The target was a thioredoxin domain-containing protein from Candidatus Ruthturnera calyptogenae, possibly a single domain of the full protein.

Target sequence: MFPNVEGRDFYSNESVLLSDLFSDKVSLVNVWASWCVTCRQEHQMMMNIANNKDLLLIGINYKDTKVDGKRYLEMLGNPFDVILFDPNGKIGLDLGVYATPETFLVNQQGVILHKHIGAIDSKVWEEGFIPHIKKKVI

The binder was a 118-residue nanobody (VHH), numbered sequentially rather than by an antibody scheme.

Starting sequence: QVQLQESGGGLVQAGGSLRLSCAASGSTSNINREGWYRQAPGKEREFVAAIISNGVTLYADSVKGRFTISRDNAKNTVYLQMNSLKPEDTAVYYCAVHRRGGPANAYWGQGTQVTVSS

This is the structural model for those sequences.
């Protein structure tokens, strides 16, 4: 089960319970930071995945600042439907994440269907993530 | 290029209701987050409500239970239904949107005045 994590919405700074976001779609939770070279390497893949309207893309901005995180997204584009701000790494700690990027596929009930440490490329996506999405995507 | 036009503001007695509208035009594909912010004189702009692409809503604690955000995708319009209004709700209300898969910057409307008299 995905942990019941409370964080701050990146744009509004309002408290958000992460489980409240898992309501009607399979979710991809991506832990990233503006200082993360490997996150930059996977960014175009995240932008391509964002075209799938049957997935909710949740970003966790890990040990970053809002200024740097916003600049990163301005330069590369924003693939996420919602971003939680994690400046002190508290959300990352609750998820058991100590490095970026790390990506979780989570169903509507909060069950972790797949986890990947490191960059997602086409092979990782097709072989690791797609099998768990295929029958659910309606 | 997204253009936002707010409407529905005005003067209302405490306890009354108003419904704000924000119509989006231009490049509206992939709008994935729409929200309302407000700014009272001498204060910083503060978050009021947002609706995300999957329909999940977020509210500031000060408006929970009184305000409801909703969206009509056919009209590219987001609404803020404001009930049980209080004098402290007096502010200029701004609509803001974000687009998925494009530039990260929010697009902002010009604002609409809401005044709640006691």

The site on the target included a strand-and-loop stretch from Asp9 to Leu21, the region around Ala50, and a helix bearing Leu73 and Glu74 that led into a loop from Gly77 to Asp81. Nothing was measured in a laboratory; all structures and outcomes were computed. Each mutant was made from the best design so far, the incumbent, and compared with it.

## Mutant 1: R33I

Arg33 in the binder's CDR1 formed a salt bridge with target Asp9 and lay against target Tyr11. Predicted binding under R33I was severely impaired, and the starting design stayed. No reliable bound arrangement emerged. Isoleucine has neither the charge nor the reach of arginine, so losing the salt bridge was a plausible cause.

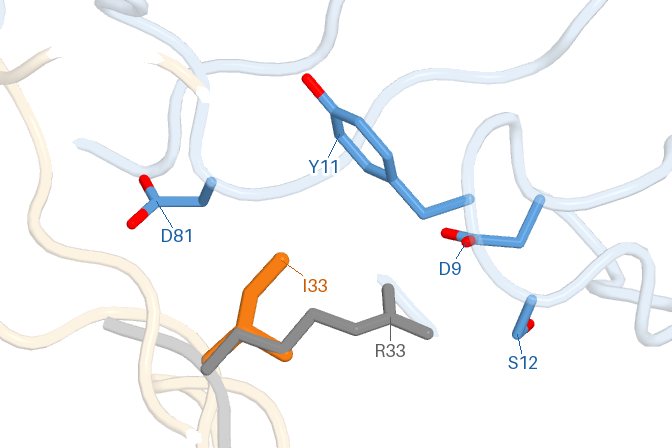
R33I near target Asp9, Tyr11 and Asp81, with the old side chain gray, the new one orange and target residues blue. These views use one predicted model apiece and draw its polar contacts as dashes; some don't hold up in repeat predictions, and the text doesn't count them.

## Mutant 2: R100I+G102R

In CDR3, Arg100 paired with target Asp81, hydrogen-bonded to the Ala50 backbone and touched Pro79, while Gly102 made a backbone-to-backbone hydrogen bond with target Asn78. The double mutant was predicted to bind more loosely than the incumbent and was dropped. Ile100 touched only target Ala50, Arg102 lay against target Met75 and Leu76, and binder Ala104 picked up target Gly77 and Asn78. The new packing apparently did not replace the lost polar bonds, though neither substitution was tested alone.

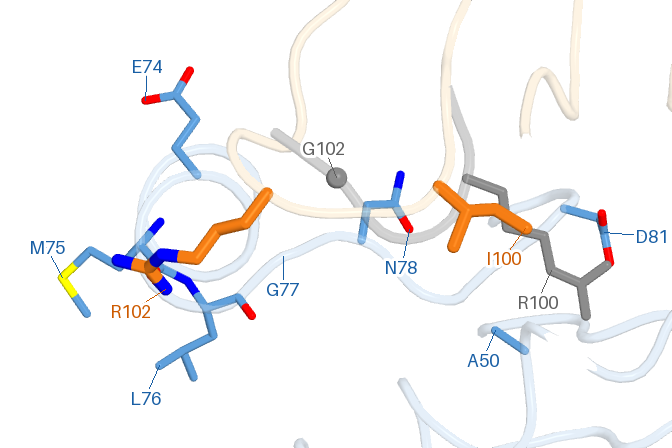
R100I+G102R near target Ala50, Met75, Leu76, Asn78 and Asp81.

## Mutant 3: I52F+L58F

In CDR2, Ile52 rested on target Val82 and Leu58 on target Asp9. The I52F+L58F mutant was a far weaker binder in the prediction and was discarded. The complex could not be modelled with confidence. One or both aromatic rings may have been too bulky for the available space.

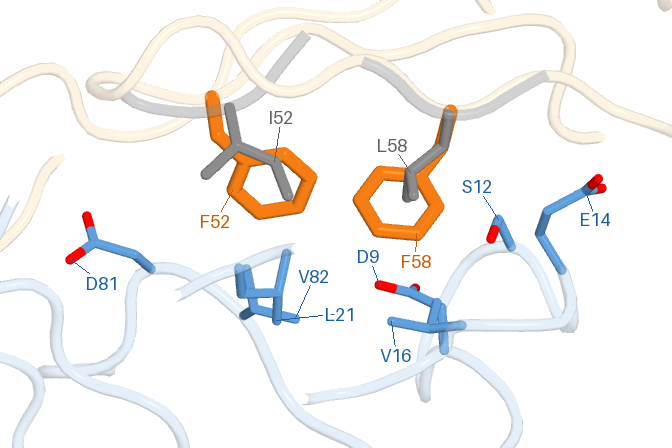
I52F+L58F near target Asp9, Glu14, Leu21 and Val82.

## Mutant 4: A104E

Ala104 in CDR3 sat against the target helix at Leu73 and Glu74. Introducing A104E raised the predicted affinity, and this mutant became the incumbent. Glu104 kept both contacts, hydrogen-bonded to target Tyr11 and Asn78, packed against Tyr11 and formed a salt bridge with target Lys70. The carboxylate probably helped by reaching polar partners unavailable to alanine. Binder Ile52 meanwhile lost touch with target Val82.

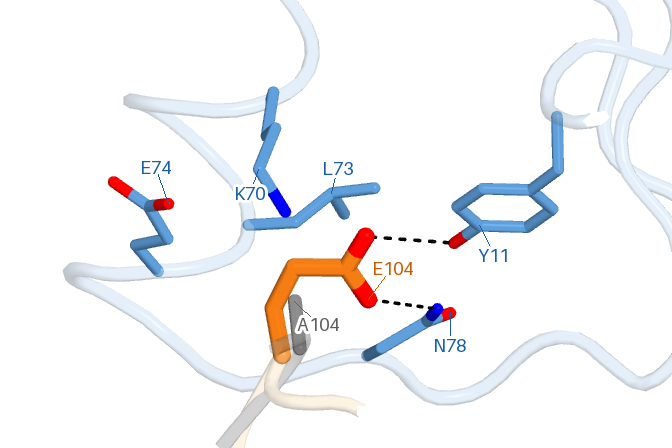
A104E among target Tyr11, Lys70, Leu73, Glu74 and Asn78.

## Mutant 5: S29F

Ser29 in CDR1 made a backbone hydrogen bond to target Lys53. The binder with S29F was expected to bind about as avidly as the incumbent, which was retained. Phe29 made no persistent contact with the target, suggesting that the bond contributed little.

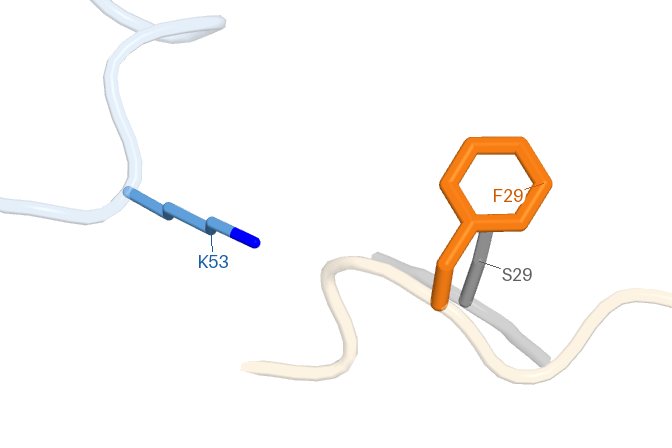
S29F beside target Lys53.

## Mutant 6: S53H+L58T

In CDR2, Ser53 hydrogen-bonded to target Asp81, and Leu58 contacted target Asp9. Modelled binding under S53H+L58T was greatly impaired, and the pair was rejected. No dependable placement on the target was found. Histidine may have crowded a space suited to a small hydroxyl, or threonine may have been too short to replace leucine; the effects could not be separated.

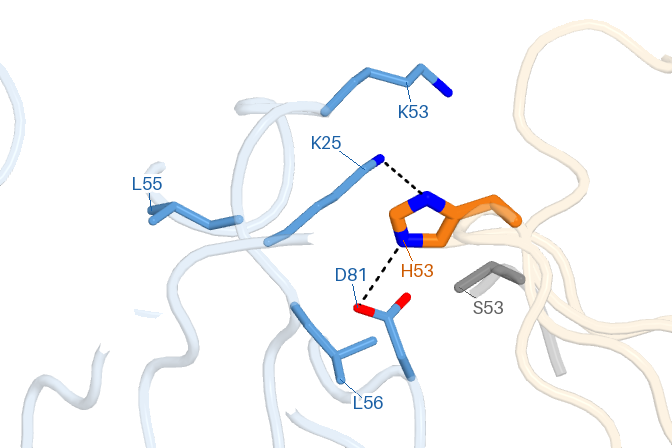
S53H, one substitution of the pair, near target Lys53, Leu56 and Asp81.

## Mutant 7: L58M

Binder Leu58, which lay against target Asp9, was next changed alone. The resulting mutant was predicted to be about as tight a binder as the incumbent and was not adopted. Met58 touched target Asp9, Glu14 and Val16, and binder Ile52 returned to target Val82. A flexible nonpolar chain seemed an adequate substitute for leucine, but the added contacts brought no evident gain.

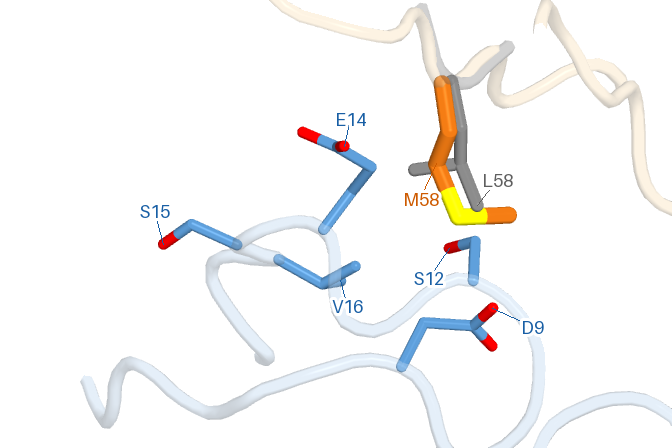
L58M near target Asp9, Glu14 and Val16.

## Mutant 8: E104L

Binder Glu104 made polar bonds to target Tyr11, Asn78 and Lys70 and rested on Leu73 and Glu74. The E104L mutant was computed to be a much weaker binder than the incumbent, so glutamate stayed. Leu104 only packed against target Tyr11 and Lys70. Binder Arg100 lost a contact with target Phe80, although Ile52 regained Val82. Leucine probably brought nonpolar bulk among polar groups it could not satisfy.

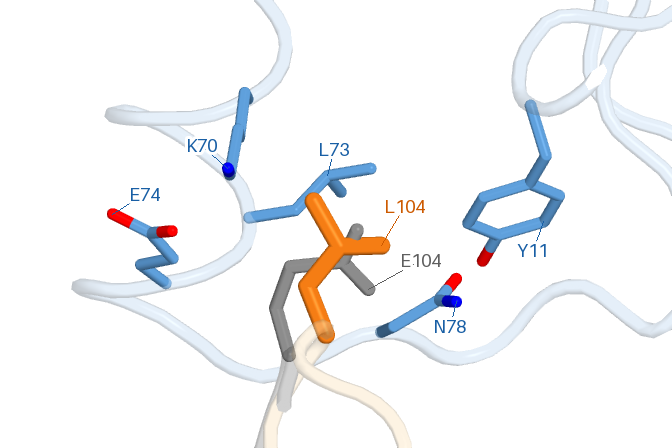
E104L among target Tyr11, Lys70, Leu73, Glu74 and Asn78.

## Mutant 9: E34M

Glu34 in CDR1 had no stable contact with the target. Introducing E34M increased the predicted affinity, and the substitution joined A104E in the incumbent. Met34 made no such contact either. Binder Ile52 again met target Val82, but it had also done so in mutants that did not improve, so the contacts did not explain the gain. An indirect effect on packing within the nanobody was possible.

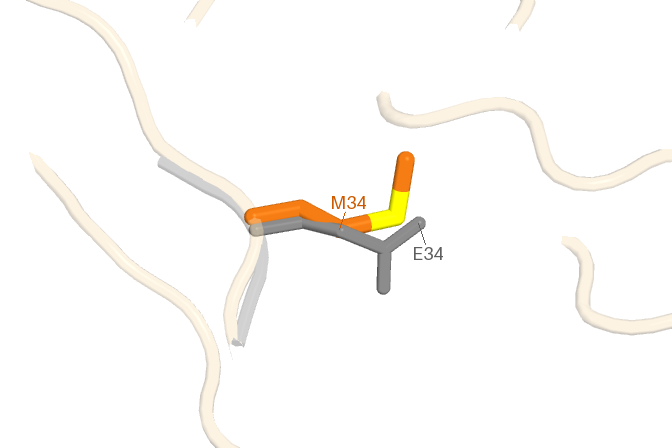
E34M, with no target residue close enough to be drawn.

## Mutant 10: R100P

Binder Arg100 now hydrogen-bonded to the backbones of target Ala50, Asn52 and Leu55, packed against Ala50, Pro79 and Phe80, and paired with Asp81. The binder with R100P was expected to bind far less avidly than the incumbent and was set aside. Pro100 touched only target Ala50. Binder Gly101 lost its backbone bond to target Asn78, and Glu104 lost its Tyr11 hydrogen bond and Leu73 contact. New hydrogen bonds from binder Asn30 and Asn54 to target Asn51 and Ser23, respectively, did not compensate. Like isoleucine earlier, proline lacked the guanidinium group for this network, and its rigid ring probably also distorted CDR3.

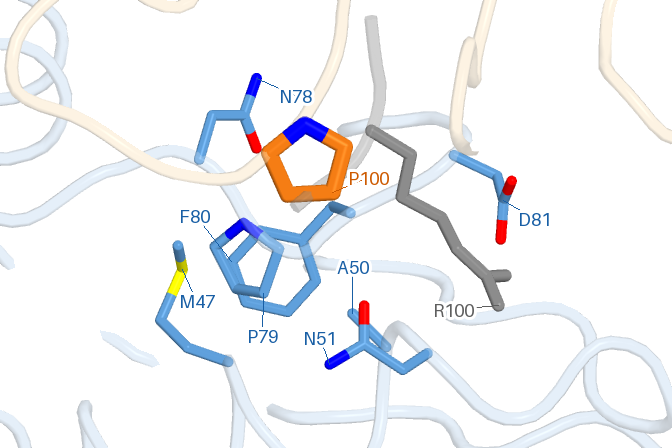
R100P near target Ala50, Asn78, Pro79, Phe80 and Asp81.

## Mutant 11: Y59H

Tyr59 in CDR2 only grazed target Glu14. Predicted binding under Y59H was essentially preserved, and the incumbent stood. His59 made equally marginal contact, consistent with a position on the rim of the interface.

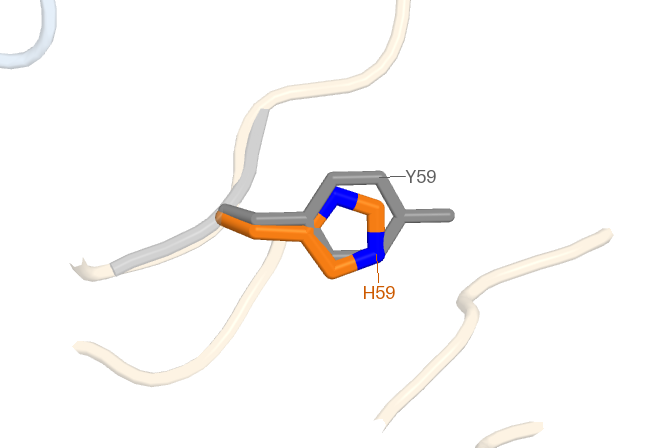
Y59H, with no target residue near enough to be shown.

## Mutant 12: H98R+N105G

In CDR3, His98 lay against target Tyr11, while Asn105 no longer held any lasting target contact. The double mutant was predicted to be a tighter binder than the incumbent and replaced it. Arg98 kept the packing on Tyr11 and added a hydrogen bond to it, whereas Gly105 stayed out of steady contact. The new bond or greater backbone freedom at glycine could have helped, but neither substitution could be credited alone.

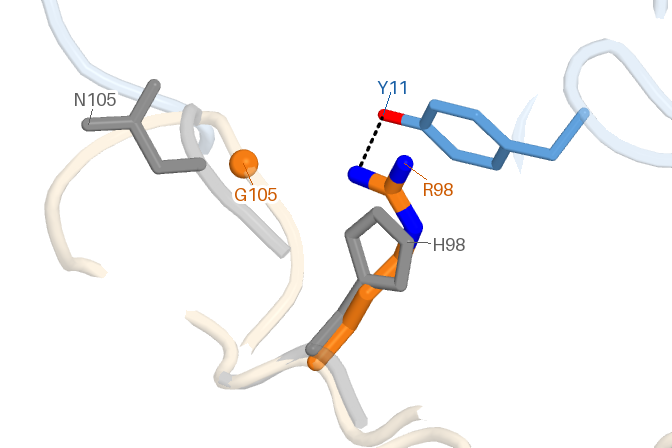
H98R+N105G near target Tyr11.

## Mutant 13: E104S

Binder Glu104 still hydrogen-bonded to target Tyr11 and Asn78 and contacted Leu73 and Glu74, though its salt bridge to Lys70 was now absent. The E104S mutant was a weaker binder in the model and was not kept. Ser104 stayed against the helix and hydrogen-bonded to the target Glu74 backbone, but both of glutamate's hydrogen bonds disappeared, as did that from binder Arg98 to Tyr11. Together with alanine and leucine, this suggested that the position benefited from length and polarity combined.

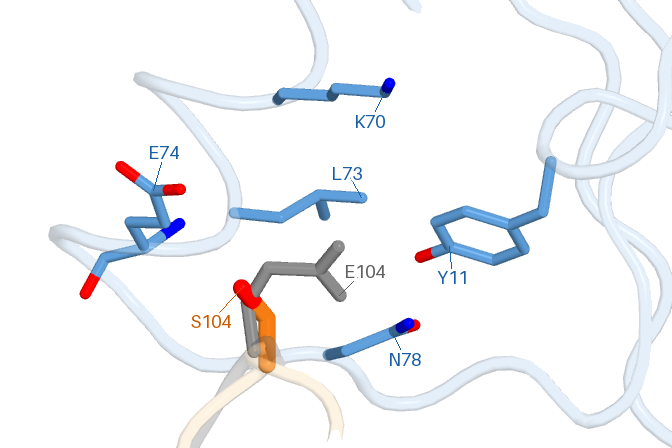
E104S among target Tyr11, Leu73, Glu74 and Asn78.

## Mutant 14: L58P

Binder Leu58 by now contacted both Asp9 and Glu14 of the target. Introducing L58P sharply lowered the predicted affinity, and leucine was retained. Pro58 had no sustained target contact, and binder Arg98 lost its hydrogen bond to target Tyr11. Proline lacks the reach of leucine or methionine and has no backbone NH, so it may have both removed packing and disturbed the local fold.

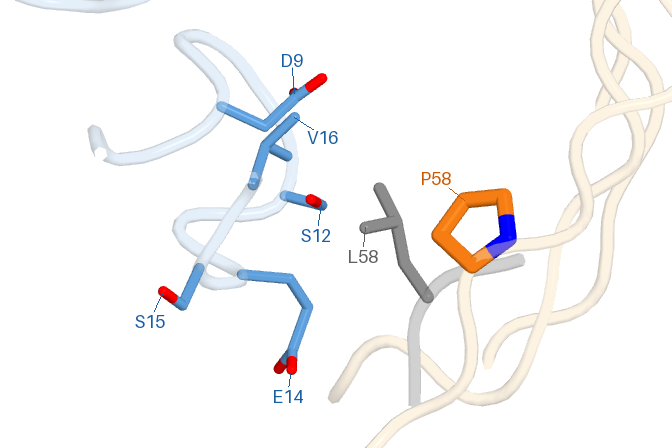
L58P near target Asp9, Glu14 and Val16.

## Mutant 15: S29N

Binder Ser29 still made its backbone hydrogen bond to target Lys53. The binder with S29N was expected to bind roughly as avidly as the incumbent, which remained in place. Asn29 merely brushed Lys53, again implying that the bond was dispensable.

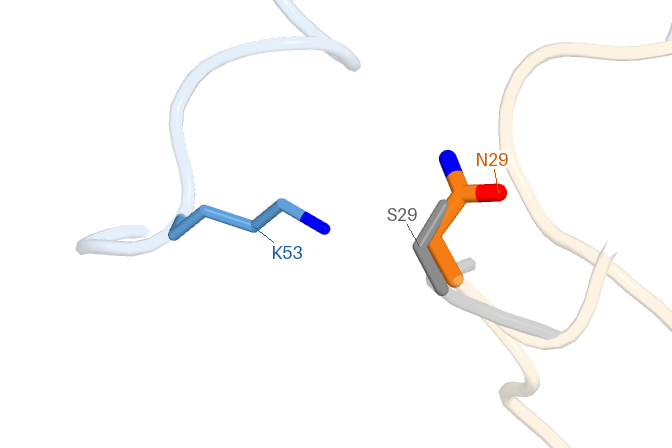
S29N beside target Lys53.

## Mutant 16: S29G

This substitution removed the side chain of binder Ser29, whose main chain bonded to target Lys53. Computed binding under S29G was about unchanged, and serine was kept. Gly29 retained the hydrogen bond, which needed no side chain.

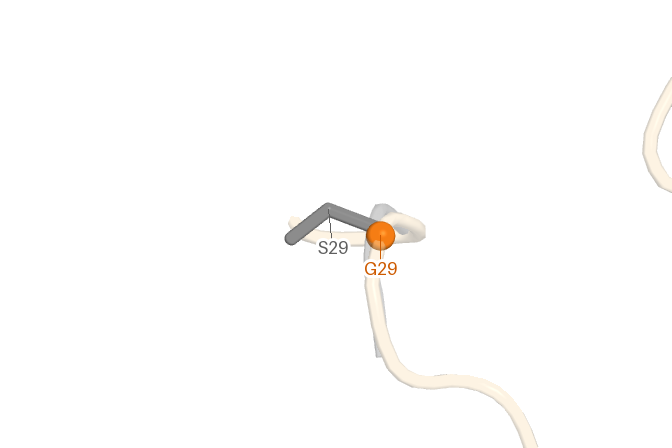
S29G, with no target residue close enough to appear.

## Final design and target preferences

The best design was mutant 12, carrying E34M+H98R+A104E+N105G. It was predicted to bind far better than the starting nanobody, with a confidently modelled interface.

Final sequence: QVQLQESGGGLVQAGGSLRLSCAASGSTSNINRMGWYRQAPGKEREFVAAIISNGVTLYADSVKGRFTISRDNAKNTVYLQMNSLKPEDTAVYYCAVRRRGGPEGAYWGQGTQVTVSS

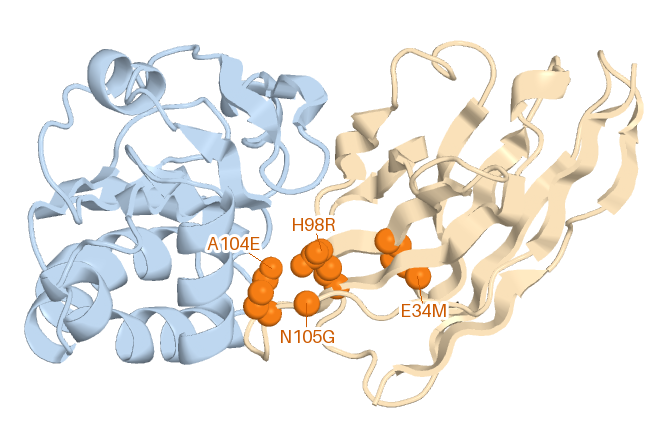
The whole final complex, with the target pale blue, the binder pale orange and side chains that differ from the start as orange spheres.

The predictions favored long, charged binder side chains at three positions: Arg33 for target Asp9 and Tyr11, Arg100 for target Asp81 and the backbone around Ala50, and Glu104 for hydrogen bonds to target Tyr11 and Asn78. Binder Gly101 and Gly102 supported this arrangement through backbone bonds to Asn78. Arg98, which also engaged Tyr11, was favored together with Gly105, and Met34 was favored without any steady target contact.

In CDR2, the predictions favored a flexible nonpolar residue, leucine or methionine, at position 58 against target Asp9 and Glu14. They also supported keeping Ile52 on target Val82 and Ser53 at target Asp81, although these were changed only alongside position 58. Binder positions 29 and 59 tolerated every substitution tried but offered no gain.

The changes to avoid, by these predictions, were nonpolar replacements for Arg33, Arg100 or Glu104, shortening Glu104 to serine, proline at 58 or 100, and the pairs I52F+L58F and S53H+L58T.